User: Which surface of the target does this 82-residue minibinder cover?

The target is a DUF523 domain-containing protein: MKQEKVLVSACLLGIRTRYDGSASVSQKVLKLCKTKCCIPVCPEQLAGFSTPRPPMEFRGGDAECVLKGCGKIVRVESGEDVTLKMLKGAKEALKLLEITGGVAFAILKERSPSCGVNKVYVDGEIVDGTGIFAYLLKKEGVKVYSEEELS

The starting binder is: QNVDDVDIFFVYDEETGKELVLTMEAFLSEEDNDPKYRLVLYSEDGLVDQEEPDAADFDSKEAIMEAFVEKNGLKPEEEDDQ

The predicted pose of the binder on its target:
Amino acid sequence: MKQEKVLVSACLLGIRTRYDGSASVSQKVLKLCKTKCCIPVCPEQLAGFSTPRPPMEFRGGDAECVLKGCGKIVRVESGEDVTLKMLKGAKEALKLLEITGGVAFAILKERSPSCGVNKVYVDGEIVDGTGIFAYLLKKEGVKVYSEEELS
Amino acid sequence: QNVDDVDIFFVYDEETGKELVLTMEAFLSEEDNDPKYRLVLYSEDGLVDQEEPDAADFDSKEAIMEAFVEKNGLKPEEEDDQ
């Protein structure tokens, strides 16, 4: 069988890239990766954020609002605006589409400001919305799923 | 036709040396099916400028980007291969 390429949030594969220095290993993702060529990515590390790092979330709206100029991403405790840095990391992560020649789909970590597919934190609450990298992938025509959508 | 996309550019302010990020979203208007553009400029301090230019005033998507960059006194970041 041909081995399809799949972009995967690195923490879902057990790589310790989350903001608190942990991973979020998903057994369903690991099982899928036995038959797919899974390519790990962490847009926040590609942006130059440390691991661990202070947690970040959206203000005003999700990724769509950021691109419309009506939202931003901040460090939760300090209020530091990190929108520019997150956008740079997402752009670096998008290079993977060119380097690989394209991917069949992506599996991204839900609720992450970079990778959230259906849910993100905005103004301290979980809302329906999309993270920066997930949004950009959708705009590129890539099918994007969260680890919570796998059965 | 790839009219529903987003481009991200690194740009810099020649006077201050500060780096900025420009996002350019392209989409189709449902009402007239003409290409529309939205440009948003961010610095490390947050939002700097935004614009939805009339695409009919420009020869290309690249011309739209160049005009916005010039309006803000910016230069595209070039790769240094020296």

Expert: It lays three strands across a mostly helical patch. The target offers nonpolar side chains there, including V66, L67, L84, L87 and L136, along with lysines K68, K88, K91 and K139 and a loop carrying G69 and G71. All structures and binding effects here are computed predictions, not measurements. Each variant is compared with the baseline, the best design so far.

User: If the binder adopts D4N and F9D together, are they worth keeping?

Expert: Yes, predicted binding improves, and this variant becomes the baseline. On the first strand, N4 gives up a salt bridge to the target's K139 and only grazes it. D9 forms one with the target's K91, where phenylalanine had no steady contact, and the binder's E25 now rests against K139. Neither swap can be credited alone.

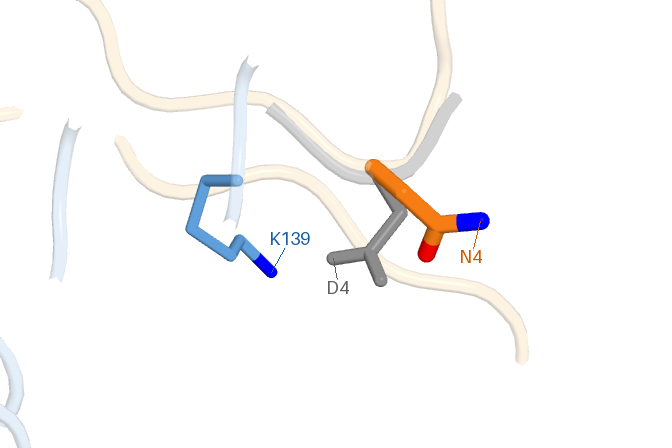
D4N near the target's K139, with the old side chain gray, the new one orange and target residues blue. Each close-up shows one of several predicted models, with close polar atoms joined by dashes; some don't hold up in repeat predictions, and the text doesn't count them.

User: Would V40M be a gain or a loss?

Expert: A large predicted loss. V40, on the third strand, sits against the target's L67, K68 and G69, whereas the methionine variant has no reliable modelled placement. A longer side chain probably lacks room so close to the target's backbone.

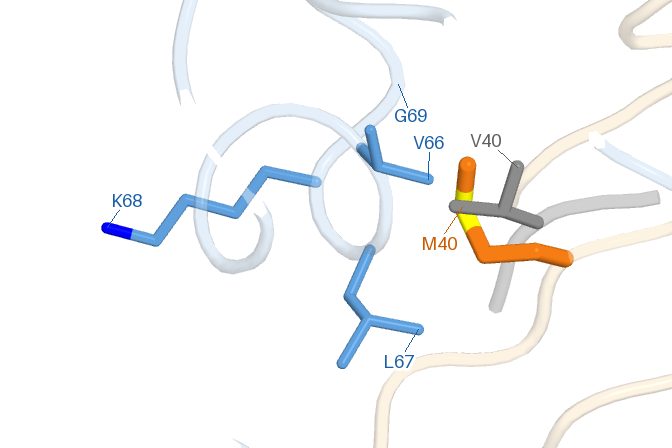
V40M with the target's V66, L67, K68 and G69.

User: Does I8M give the target a stronger partner?

Expert: No, a weaker one is predicted. Methionine keeps this first-strand position's backbone hydrogen bond to the target's K91 and its contacts with K91 and L136, even adding L87. However, the binder's D9 loses its salt bridge. Branched isoleucine may hold the strand better than flexible methionine.

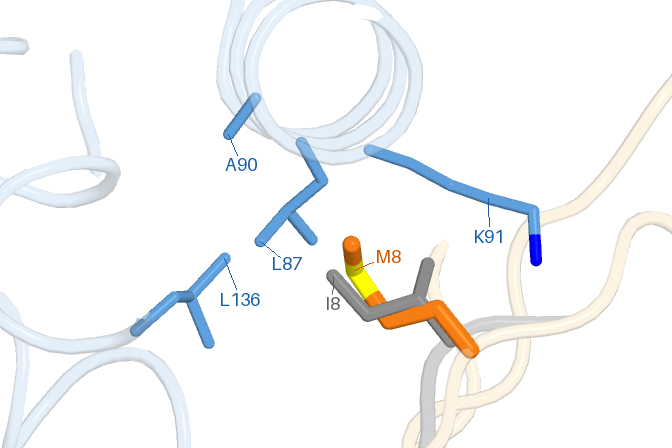
I8M with the target's L87, A90, K91 and L136.

User: With D45F, should we expect the binder to improve?

Expert: No, expect no meaningful change. Either side chain at this loop position only skims the target's D81, so the aromatic ring apparently finds nothing to bury itself against.

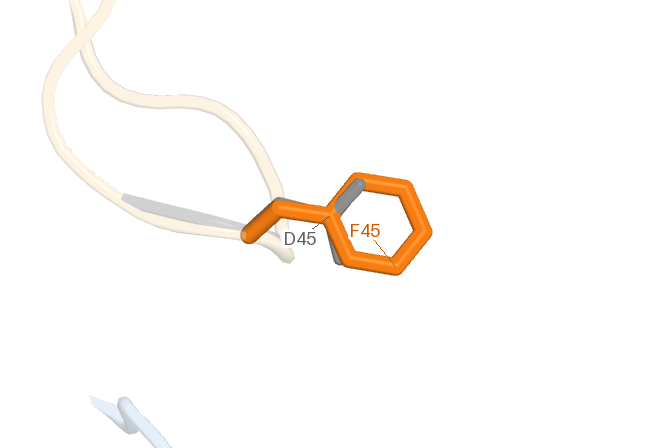
D45F, with no target residue close enough to be drawn.

User: Is T23D with V40I an upgrade?

Expert: No, it's a steep predicted downgrade, with no dependable pose. In the baseline, T23 on the second strand meets the target's L67 and L87, and V40 meets L67, K68 and G69. Burying a charge among leucines could be costly, as could extra bulk at position 40, but this variant cannot separate the two.

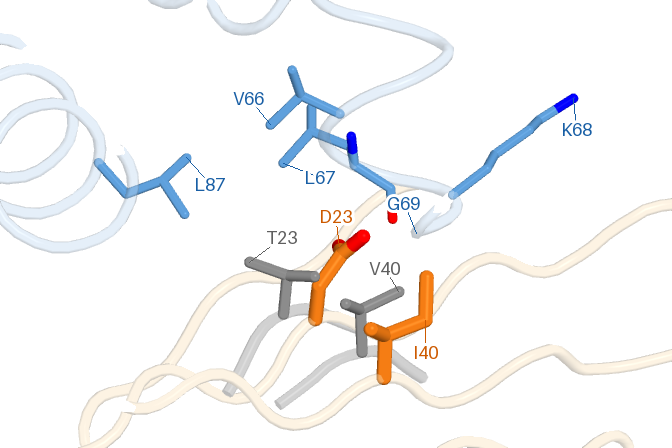
T23D and V40I with the target's V66, L67, K68, G69 and L87.

User: My colleague thinks E44D binds more poorly than the baseline. Is that true?

Expert: No, predicted binding is comparable. Both acids sit in a binder loop, at the fringe of the target's D81 and L84, where a slightly shorter reach seems unimportant.

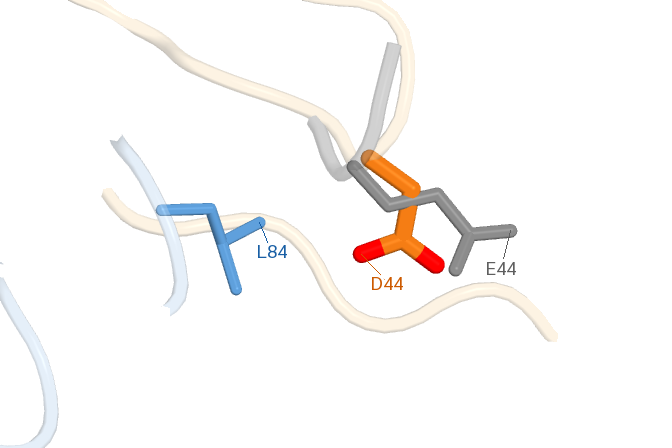
E44D near the target's L84.

User: Would V6A be worth keeping?

Expert: No, modelled binding declines. V6, on the first strand, nestles against the target's L67, L136 and K139, while alanine reaches only K139. The binder's I8 also trades L136 for L87. Trimming the valine probably leaves this hydrophobic patch underfilled.

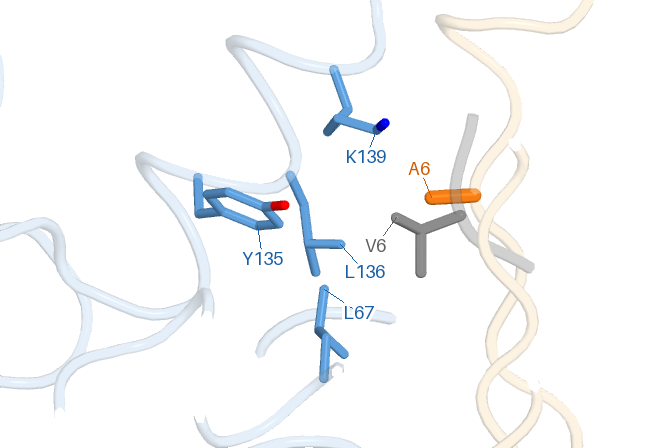
V6A with the target's L67, Y135, L136 and K139.

User: Is D9E a gain or a loss?

Expert: Neither, by prediction. Glutamate makes the same salt bridge from the first strand to the target's K91, whose flexible side chain can presumably meet either acid. D9 stays.

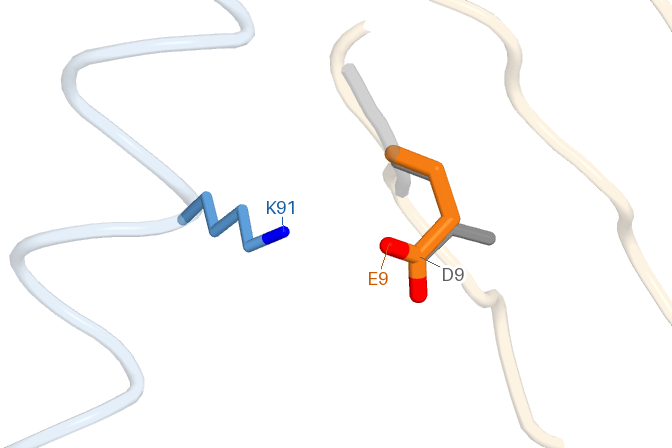
D9E with the target's K91.

User: Does F10Y make a stronger partner for the target?

Expert: Yes, a stronger one is predicted, and it becomes the baseline. Both rings lie on the first strand against the target's K88 and K91, whose long hydrocarbon stems suit an aromatic face. The hydroxyl may fit these polar surroundings, but the contacts don't explain the gain: none is added, and the binder's D9 loses its salt bridge.

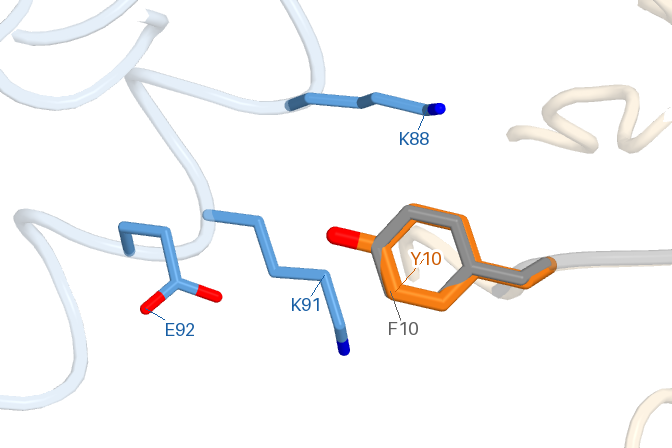
F10Y with the target's K88, K91 and E92.

User: If we introduce L47K, should we expect improvement?

Expert: No, expect a sharp decline. The binder's loop residue L47 covers the target's G69, and with lysine the complex can no longer be modelled with confidence. Glycine leaves a flat surface for leucine to lie on, while a positive charge may be poorly tolerated there, beside the target's K68.

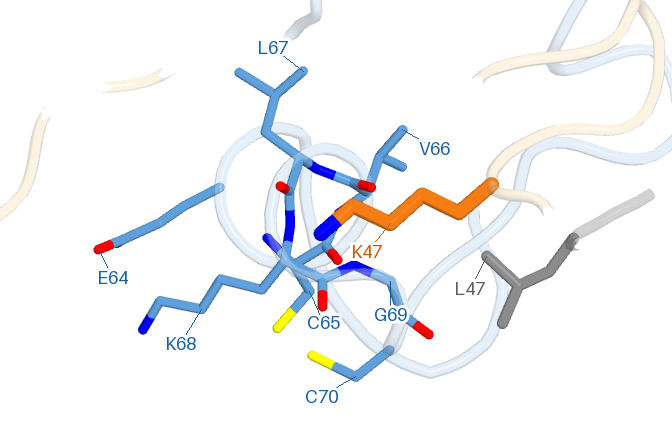
L47K, laid onto the earlier design's pose, with the target's E64, C65, V66, L67, K68, G69 and C70.

User: Is L20F an upgrade over the baseline?

Expert: No, it's a sideways move in the prediction. This second-strand position only brushes the target's L84, and the larger ring gets no further contact.

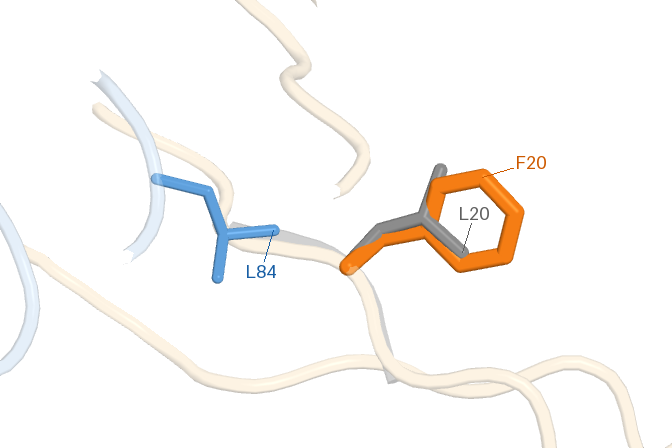
L20F near the target's L84.

User: Is my colleague right that L20V binds more poorly?

Expert: No, computed binding is comparable. Valine has the same marginal contact with the target's L84. Since growing and shrinking this side chain both change little, it probably contributes little to the interface. L20 stays.

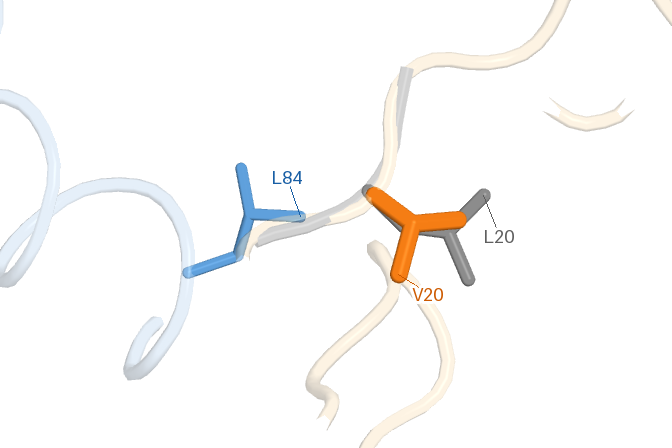
L20V near the target's L84.

User: Is D5Q worth adopting?

Expert: Not especially; predicted binding barely changes. On the first strand, aspartate grazes the target's K139, and glutamine grazes K139 and E140. The binder's V40 slips off the target's L67, but removing this peripheral charge has no clear net effect.

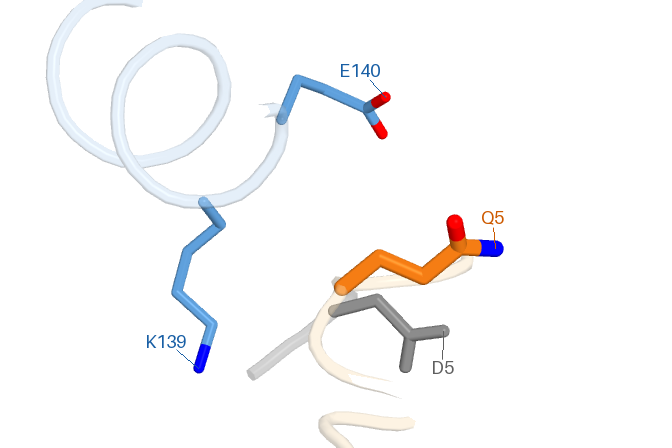
D5Q with the target's K139 and E140.

User: Would E25S count as a gain or a loss?

Expert: A predicted loss. E25, on the second strand, leans on the target's Y135 and hydrogen-bonds to it, while serine only just reaches L67. The binder's Y10, T23 and R38 gain hydrogen bonds, but Y42 loses one to the target's G71 backbone, V40 leaves L67 and L47 leaves G69. Glutamate's reach may help hold the whole sheet in position.

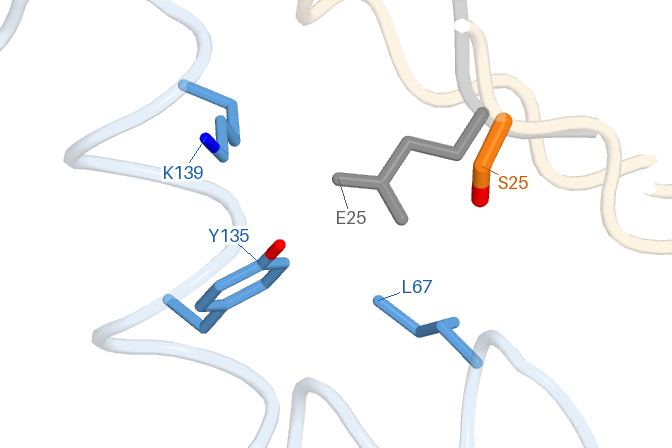
E25S with the target's L67, Y135 and K139.

User: Does N4E give the target a stronger partner?

Expert: Yes, it is predicted to, and it becomes the baseline. E4 actually touches the target's K139 less than asparagine does, but the binder's neighboring V3 now lies against that lysine and makes a backbone hydrogen bond to it. The binder's Y10 also hydrogen-bonds to the target's E92, while E25 loosens against Y135 and V40 leaves L67. The benefit may come from reseating the start of the first strand.

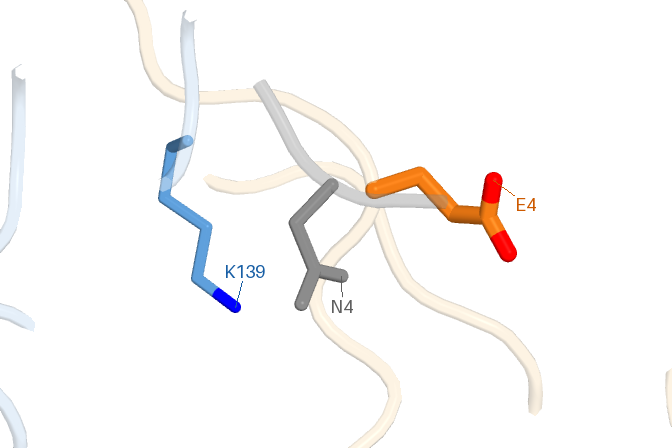
N4E with the target's K139.

User: Should we expect D81N in the binder to improve things?

Expert: No, expect no meaningful change. Neither residue at this loop position near the binder's C-terminus holds a steady contact with the target, so its charge seems irrelevant.

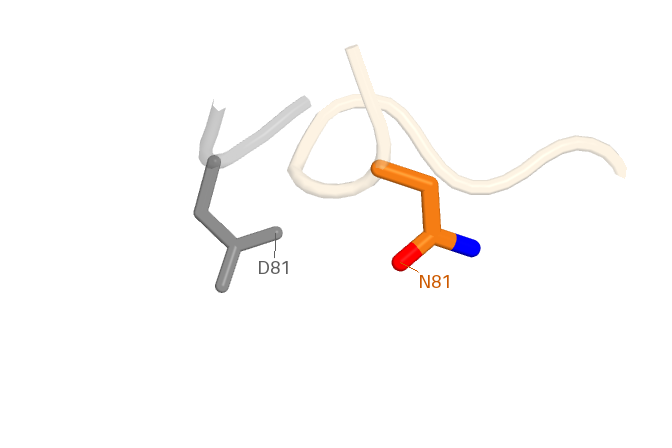
D81N, with the old binder laid onto the new pose and no target residue close enough to be drawn.

User: Are E4A and L20M together an upgrade?

Expert: No, they are a large predicted downgrade. A4 settles against the target's K139, but the binder's V3 loses its contact and hydrogen bond there, and its E19 no longer rests along the target's K88. M20 still only brushes the target's L84. The earlier tolerance at position 20 makes E4A the likelier cause, though it isn't tested alone.

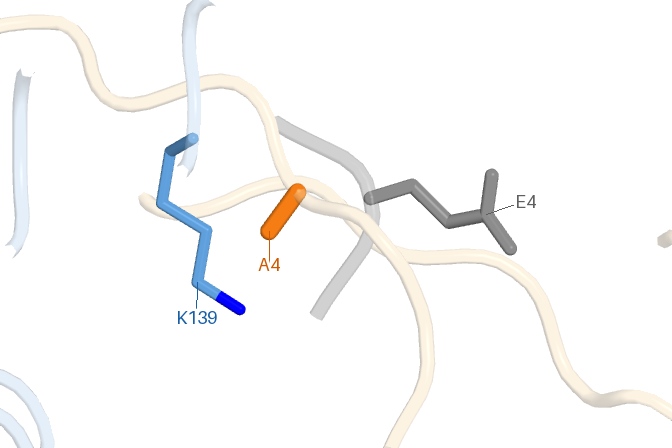
E4A with the target's K139.

User: My colleague thinks V21I binds more poorly than the baseline. Does it?

Expert: No, it is predicted to bind more strongly, and it is carried forward. Both residues on the second strand contact the target's L84, L87 and K88. Isoleucine's extra carbon probably fills that space more completely while keeping the branching that suits a strand.

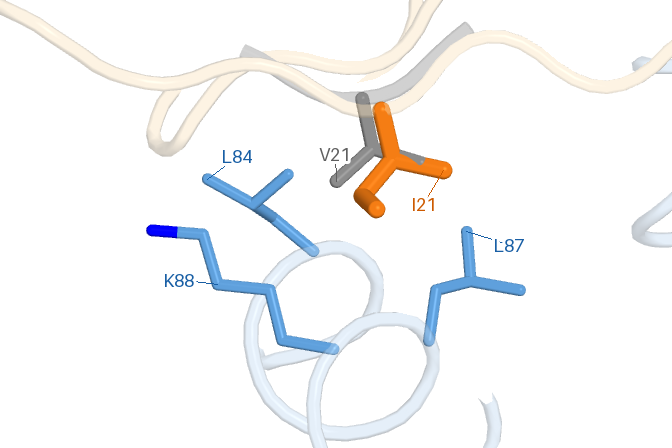
V21I with the target's L84, L87 and K88.

User: Which design is best overall?

Expert: The one that differs from the start by D4E, F9D, F10Y and V21I. Its predicted binding is far better than the starting design's, and its modelled interface is confident.

Its sequence is: QNVEDVDIDYVYDEETGKELILTMEAFLSEEDNDPKYRLVLYSEDGLVDQEEPDAADFDSKEAIMEAFVEKNGLKPEEEDDQ

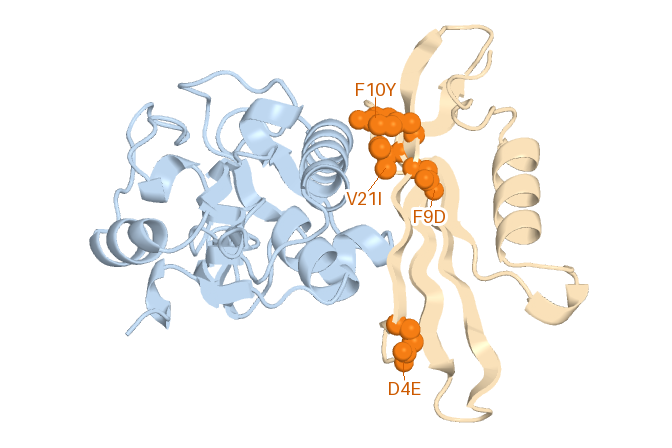
The whole final complex, with the target pale blue, the binder pale orange and side chains that differ from the start as orange spheres.

User: So what does this target want from a binder?

Expert: The predictions favor branched hydrophobic side chains over its leucines: V6 against the target's L67 and L136, I8 against L87 and L136, and I21 against L84 and L87. They favor compact V40 and nonpolar L47 over the target's G69, and tyrosine at binder position 10, lying along the target's K88 and K91 and hydrogen-bonding to E92.

Polar contacts complete the modelled interface. The binder's E25 reaches the target's Y135, and glutamate at position 4 accompanies V3's backbone bond to K139. The binder's E19 pairs with the target's K88, and its Y42 bonds to the backbone of V66 and G71, though neither is varied here. D9's salt bridge doesn't last, so it appears dispensable.

The predictions argue against shrinking binder positions 6 or 25, methionine at 8 or 40, and lysine at 47. They also disfavor the pairs T23D with V40I and E4A with L20M. Single swaps at 5, 20, 44, 45 and 81 change little, so the predictions favor refining side chains already seated against the target.